The surface that this nanobody covers on its target, a DUF503 domain-containing protein from a Poribacteria bacterium, is made of beta strands, part of a helix and nearby loops. It mixes acidic side chains with aromatic and aliphatic ones.

The target sequence is: MVVGICTLYLVLPSGSSLKEKRQVVNSIRDRIKSRYNVSIAEVDNHNSIRQITIGIACVSNSLGHARKIMSNIIEFVGQNYIYETFDYEVEII

The starting nanobody sequence is: QVQLQESGGGLVQAGGSLRLSCAASGSLVSGYNTTWYRQAPGKQREWVATMLRDGSLNYASSVEGRFTLSRDNAKNTVYLQMNSLKPEDTAVYYCNLARGGPGYWGQGTQVTVSS

Computed backbone of the complex, before any changes:
């Protein structure tokens, strides 16, 4: 059994509101949950206007499967949202 | 304190190749995730590829198999090798060094692919 962990870091463009940030966080969470069998939540920077930090976890029986899930999520977020920066970390334990 | 300089852009025919460089000063590139973005006129910025600090690589599907990231620690530089270039790859390419935040940006290098 392995656990895949991904942390996503987004910085929204200047001029964003906290309400607009919440809409982006909700969208990411809802769309990822509908596509992938993962646990997902905002895990830091809740009161930041521009910074979004999202934690994602999956359980798998293989390193390769866990990595593929995380890579698919990373590409999905990277291609489907407006941001100033997009960064991430991945760990398989 | 960290400064980035992108280089290697230019005009190239479709099917051609370019190698972009992101050279850093003021800190080591190996301490950061390095991300390439691109932006065409009238379009929003697009994520292209990321090298994590540990050397792990991710590519946008539109460039996977054609673009390759590498790093030269002695020159403190990250490279984006772009092969089989297409007119839709035409954009200003930006390098970003980050570690969980907004990070540091270069000023961009223009890539133009003619048909």
């Amino acid at each position: 059994m392995v656990v895949g962990i991904c942390t996503l870091y987004l910085v929204l463009p200047s001029g964003s509101s906290l309400k607009e940030k919440r809409q982006v966080v909700n969208s990411i969470r809802d769309r990822i949950k509908s596509r992938y069998n993962v646990s997902i939540a905002e895990v830091d920077n809740h009161n930041s206007i521009r910074q979004i930090t999202i934690g994602i976890a999956c359980v798998s029986n293989s390193l390769g499967h866990a990595r593929k899930i995380m890579s698919n999520i990373i590409e999905f977020v990277g291609q489907n949202y407006i941001y100033e920066t997009f960064d991430y970390e991945v760990e398989i334990i | 304190q960290v400064q980035l300089q992108e280089s290697g852009g230019g005009l190239v025919q479709a099917g051609g190749s370019l190698r972009l460089s992101c050279a850093a000063s003021g800190s080591l590139v190996s301490g950061y995730n390095t991300t390439w973005y691109r932006q065409a006129p009238g379009k929003q910025r697009e994520w292209v590829a990321t090298m994590l600090r540990d050397g792990s690589l991710n590519y946008a599907s539109s460039v996977e198999g054609r673009f390759t990231l590498s790093r030269d620690n002695a020159k403190n530089t990250v490279y984006l090798q772009m092969n089989s270039l297409k007119p839709e790859d035409t954009a200003v390419y930006y390098c970003n060094l980050a570690r969980g935040g907004p990070g540091y940006w270069g000023q961009g290098t223009q890539v133009t692919v003619s048909s």

The structures and all effects on binding are computed predictions, presumably reasonable guesses but not measurements.

At the outset, the binder's framework residues Trp47 and Ser61 meet the target helix around Glu75. Its CDR1 and CDR2 loops engage the target strand at Asp87, Tyr88 and Glu89, while CDR3 reaches Asp87 and Val11. Each step makes one or more substitutions in the parent, the best design so far, and is judged against it.

Think of the first step, G100E, as a predicted downgrade to binding. In the parent, Gly100 of CDR3 forms a hydrogen bond from its backbone to target Asp87. Glutamate would bring a negative charge close to that aspartate, so repulsion is plausible, but the variant has no reliable modelled position on the target in which to check this. The starting design remains the parent.

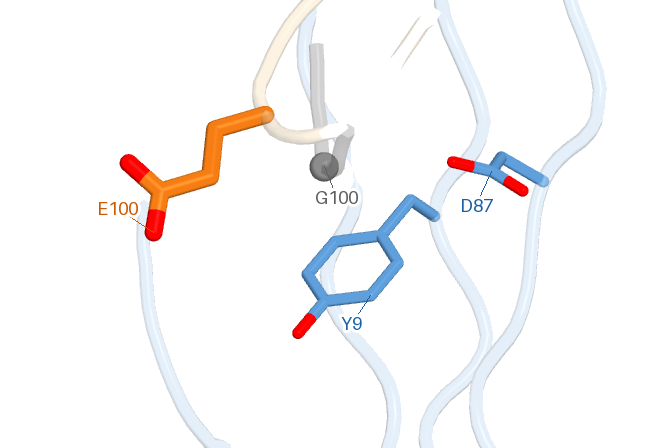
G100E is laid onto the parent's pose near target Tyr9 and Asp87, with the old side chain gray, the new one orange and the target's residues blue. Only one of the repeated predictions is pictured each time, with dashes for its possible hydrogen bonds; some don't hold up in repeat predictions, and the text doesn't count them.

By prediction, G100S appears to compromise binding. Serine is small and uncharged, so repulsion from target Asp87 cannot be a common explanation for both losses at this position. The variant's placement is again uncertain, leaving the cause open, and the parent is kept.

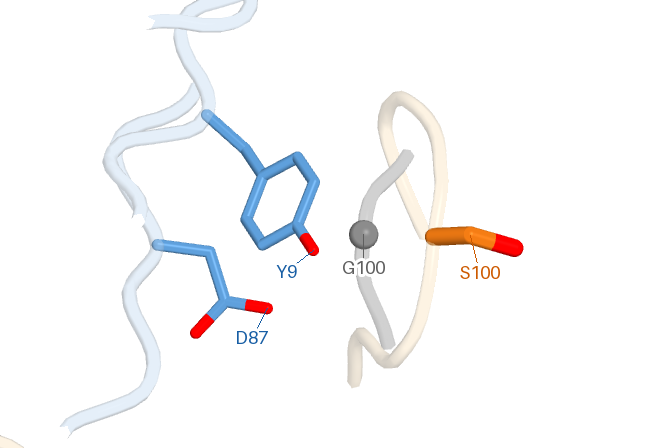
G100S is superimposed on the parent's pose beside target Tyr9 and Asp87.

With N58Y and G100E in place, the binder is expected to underperform the parent. Asn58 of CDR2 hydrogen bonds to target Ser71 and Tyr88 and rests against the latter, an arrangement that a much longer tyrosine might not reproduce. However, no dependable complex emerges, and G100E is already unfavorable alone, so the effect of N58Y cannot be separated out. Neither is retained.

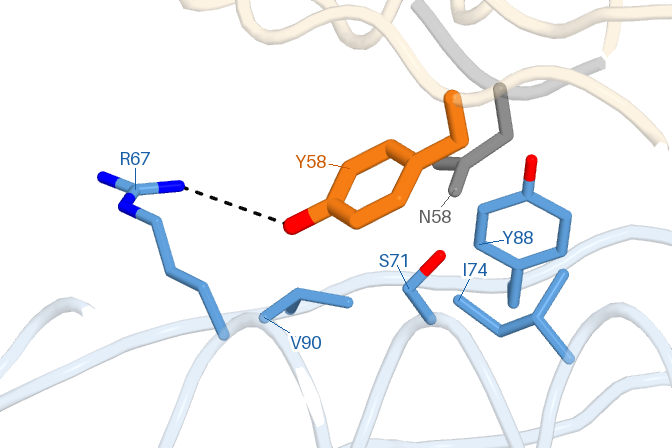
N58Y is shown with target Arg67, Ser71, Ile74, Tyr88 and Val90.

Next comes the variant with N33K and G100F, and the computed verdict is an impaired binder. Asn33 of CDR1 hydrogen bonds to target Asp87 and Glu89 and to the backbone of Tyr88. Lysine would complement the acids in charge, but it cannot both donate and accept hydrogen bonds as a short amide does. Phenylalanine, meanwhile, adds bulk where binder Gly100 approaches target Asp87. Either could be responsible, since the variant's contacts are unresolved, and both are dropped.

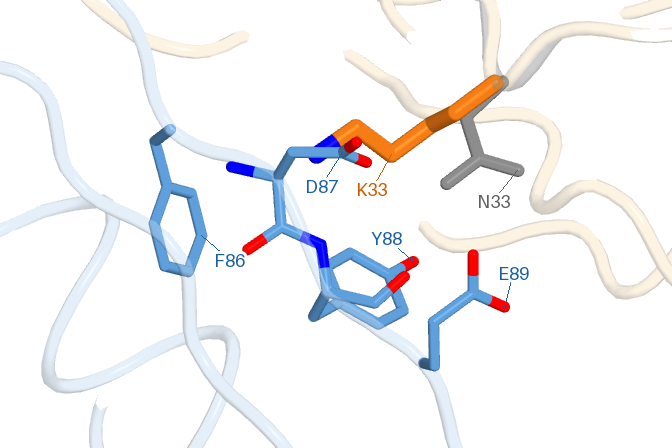
N33K is laid onto the parent's pose next to target Phe86, Asp87, Tyr88 and Glu89.

Think of G100Q together with P102E as a predicted upgrade to binding. In CDR3, Gln100 preserves the backbone hydrogen bond to target Asp87 and lays its neutral side chain against target Tyr9. Glu102 gives up the proline's contact with target Val11 and finds no lasting partner, while the backbone of binder Gly101 gains a hydrogen bond to Asp87. The added packing may help, or removing the rigid proline may let the loop settle differently; the step cannot distinguish these. Both substitutions pass into the new parent.

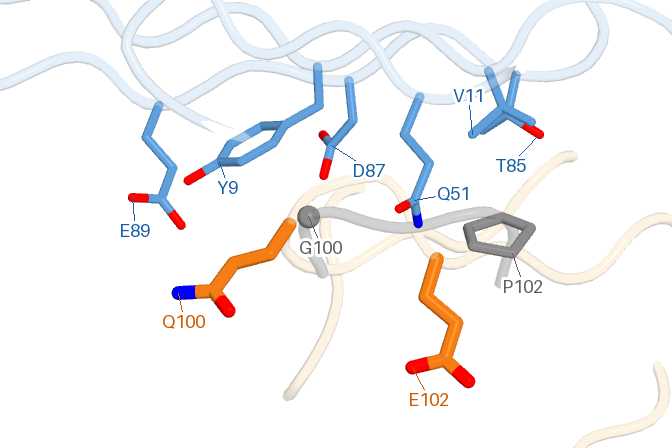
G100Q and P102E are shown among target Tyr9, Val11, Gln51, Thr85, Asp87 and Glu89.

As modelled, the pair R53K and R99I appears to compromise binding severely. Arg53 of CDR2 forms a salt bridge with target Glu89, and Arg99 of CDR3 only grazes target Asp87. Lysine keeps the charge but has less reach and a different hydrogen bonding geometry, while isoleucine removes a positive charge near an acidic surface. Either might matter, but the variant cannot be placed with confidence. The parent keeps both arginines.

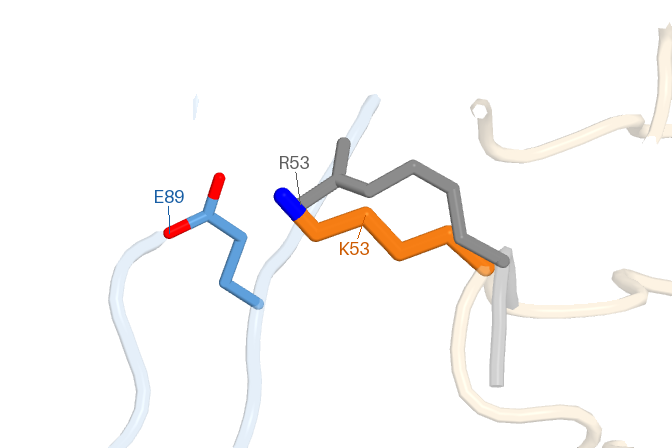
R53K is overlaid on the parent's pose beside target Glu89.

With G101V in place, the binder is predicted to outbind the parent by a wide margin. Gly101 offers a backbone hydrogen bond to target Asp87, whereas valine packs against target Val11 and Gln51. Burying nonpolar surface here is probably worth more than the bond it replaces. The framework also adjusts: Trp105 gains a hydrogen bond to the backbone of target Glu84, Tyr37 loses its bond to the backbone of target Phe86, and Gln44 leaves target Ile82. This variant becomes the parent.

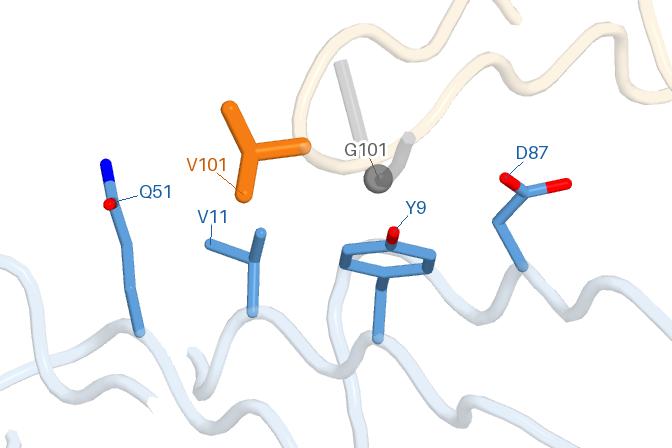
G101V is shown with target Tyr9, Val11, Gln51 and Asp87.

For the variant with T50Q and L52V, the computed verdict is a greatly impaired binder. Thr50 and Leu52 of CDR2 both lie against target Tyr88. Making one longer and more polar while shortening the other may spoil the fit around that ring, although there is no trustworthy pose to confirm this or to divide the blame. The pair is discarded.

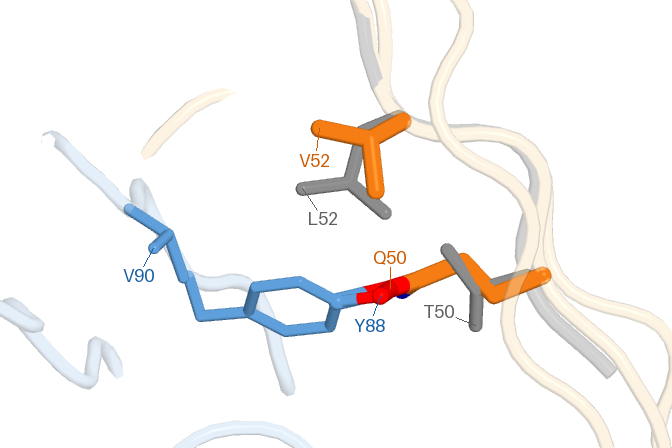
T50Q and L52V are shown beside target Tyr88 and Val90.

Think of D54L with G103I as a large predicted downgrade to binding. Both original residues are peripheral, with Asp54 of CDR2 just reaching target Val90 and Gly103 of CDR3 brushing target Thr85. Larger hydrophobic side chains could in principle extend such contacts, yet the variant finds no well-defined position on the target. The parent's faint contacts do not explain so large a loss, and neither substitution is kept.

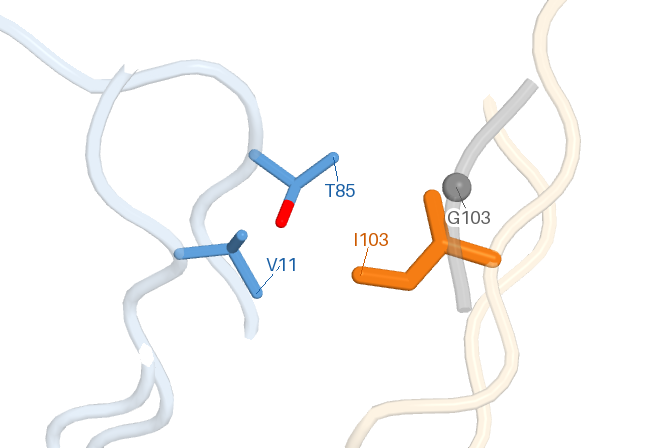
G103I is shown near target Val11 and Thr85.

By prediction, V101F appears to boost binding. Phenylalanine retains the valine's contacts with target Val11 and Gln51 and extends to Tyr9, Leu10, Asn45 and Ile52. The progression from glycine through valine to phenylalanine suggests that this patch rewards a side chain broad enough to cover it. Phe101 is carried forward in the new parent.

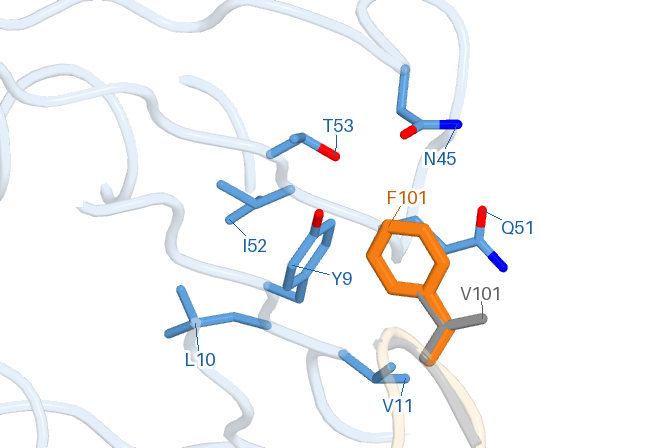
V101F is shown among target Tyr9, Leu10, Val11, Asn45, Gln51, Ile52 and Thr53.

With T50G in place, the binder is expected to fall short of the parent. Removing the threonine side chain leaves only a marginal contact with target Tyr88, and binder Asn58 loses its hydrogen bond to the same residue. Binder Leu52 picks up a contact with target Val90, evidently too little to compensate. Thr50 seems to help seat CDR2 around the tyrosine, and it stays.

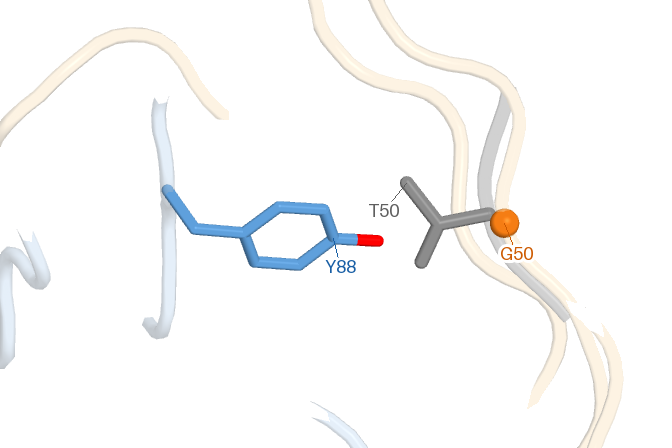
T50G is shown next to target Tyr88.

For the G103L variant, the modelled verdict is a greatly impaired binder. Leucine packs against target Thr85, which glycine hardly reaches. Binder Gln44 regains target Ile82, and binder Arg45 takes over from Trp105 in bonding to the backbone of target Glu84. These contacts do not account for the loss. Since both variants with a bulky residue at position 103 fare badly, CDR3 may need the small size or backbone freedom of glycine there. The parent is unchanged.

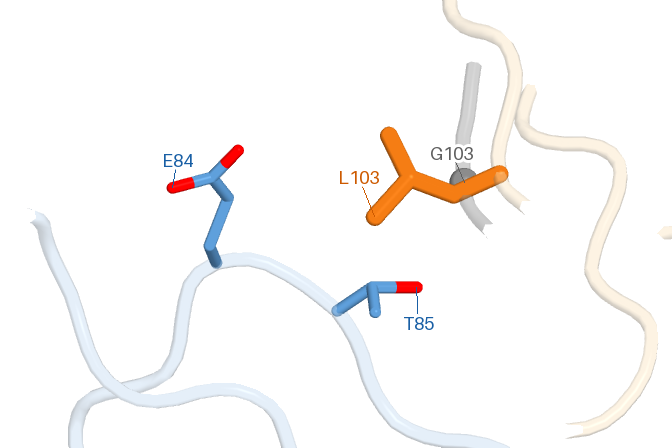
G103L is shown with target Glu84 and Thr85.

Think of Q100V as a steep downgrade to predicted binding. Like glutamine, valine lies against target Tyr9 and keeps the backbone hydrogen bond to Asp87, though elsewhere binder Trp47 loses its packing against target Gln79. The local contacts offer no explanation. One possibility is that a side chain branching close to the backbone suits this position less well than a long, flexible one. Gln100 is retained.

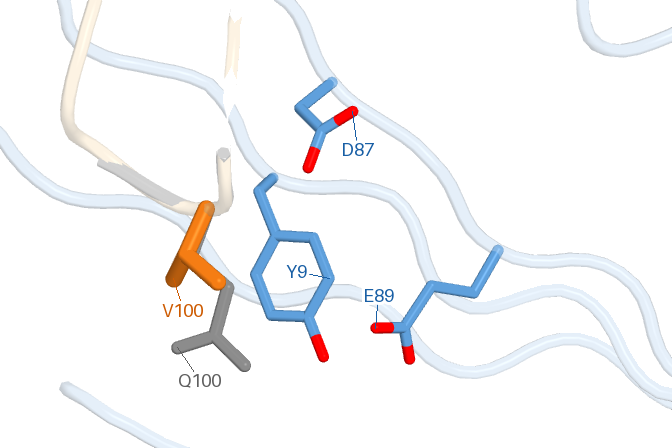
Q100V is shown beside target Tyr9, Asp87 and Glu89.

As computed, N33E appears to compromise binding badly. In the current parent, Asn33 hydrogen bonds to target Asp87 and the backbone of Tyr88. Glutamate is longer, lacks the amide's donor group and would put a negative charge beside Asp87, and the variant yields no convincing pose. Together with the earlier lysine variant, which also carried another substitution, this suggests a preference for a short, neutral amide. Asn33 stays.

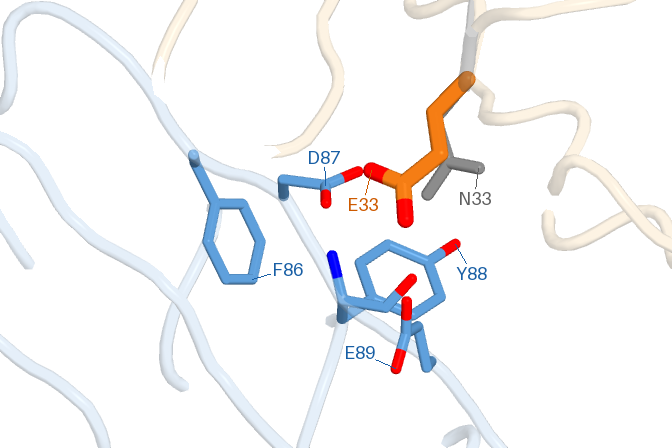
N33E is laid onto the parent's pose near target Phe86, Asp87, Tyr88 and Glu89.

With R53S and F101L in place, the binder is predicted to roughly match the parent. Serine forfeits the salt bridges that Arg53 now makes with target Asp87 and Glu89. Leucine holds target Tyr9, Val11 and Gln51 but no longer reaches Leu10, Asn45 or Ile52. In return, binder Gln100 gains hydrogen bonds to target Tyr9 and Glu89, and binder Asn33 packs against Asp87, which may offset the losses. With no clear gain, the parent stands.

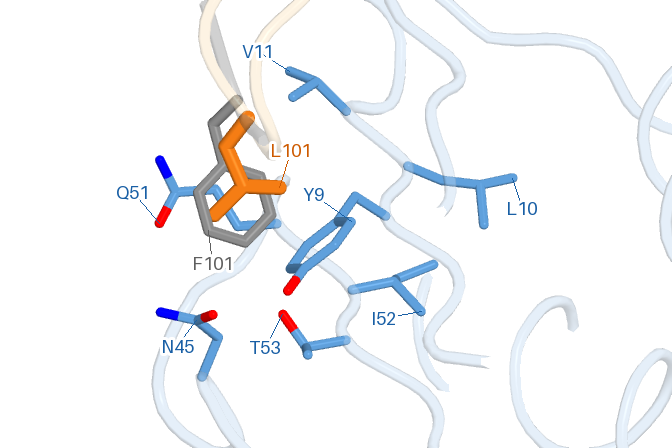
F101L is shown among target Tyr9, Leu10, Val11, Asn45, Gln51, Ile52 and Thr53.

For the F101Y variant, the computed verdict is an essentially equivalent binder. The ring still lies against target Tyr9, Val11 and Gln51, and the tyrosine hydrogen bonds to Asn45 and Thr53, but contact with Leu10 and Ile52 is lost. A hydroxyl must shed water to form such bonds, so the exchange plausibly brings little net benefit. Phe101 is kept.

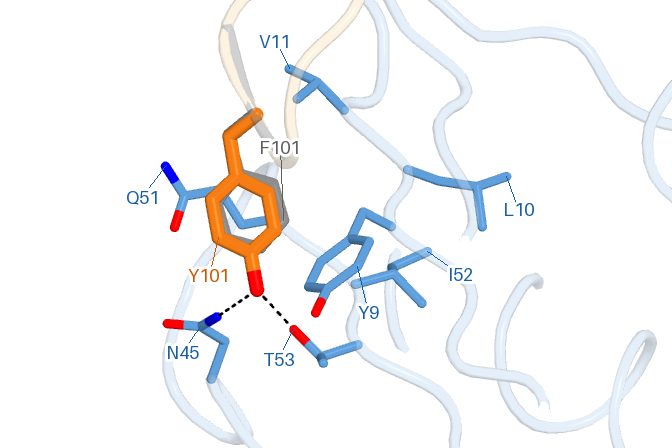
F101Y is shown with target Tyr9, Leu10, Val11, Asn45, Gln51, Ile52 and Thr53.

The best design overall therefore carries G100Q, G101F and P102E, all in CDR3. It is predicted to bind far better than the starting nanobody, and its interface is modelled with confidence.

Its sequence is: QVQLQESGGGLVQAGGSLRLSCAASGSLVSGYNTTWYRQAPGKQREWVATMLRDGSLNYASSVEGRFTLSRDNAKNTVYLQMNSLKPEDTAVYYCNLARQFEGYWGQGTQVTVSS

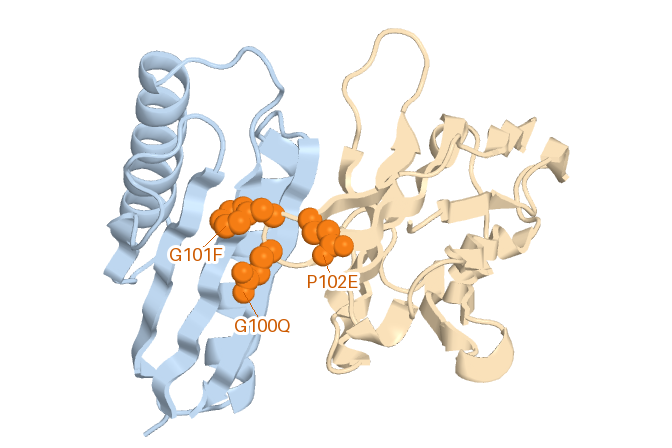
The whole final complex is shown with the target pale blue, the binder pale orange and the side chains that differ from the start as orange spheres.

The predictions favor a binder that covers the target patch around Tyr9, Val11 and Gln51 with a large hydrophobic side chain at position 101, where phenylalanine and tyrosine serve about equally. Beside it they favor glutamine at 100, at least in the company of Glu102, with its side chain on target Tyr9 and its backbone bonded to Asp87. Along the target strand bearing Asp87 and Tyr88, the favored arrangement has a short amide at binder position 33, with Thr50, Leu52 and Asn58 gathered around the tyrosine. Binder Arg53 pairs with the target's acids, although its loss is tolerated alongside F101L. Framework Trp47 and Ser61 hold the target helix, but no substitution tests them.

The changes to avoid, by these same predictions, are an acid at binder position 33, removal of the side chain at 50, and bulk at 103. At position 100, valine is disfavored in place of glutamine, as are glutamate and serine in the starting loop.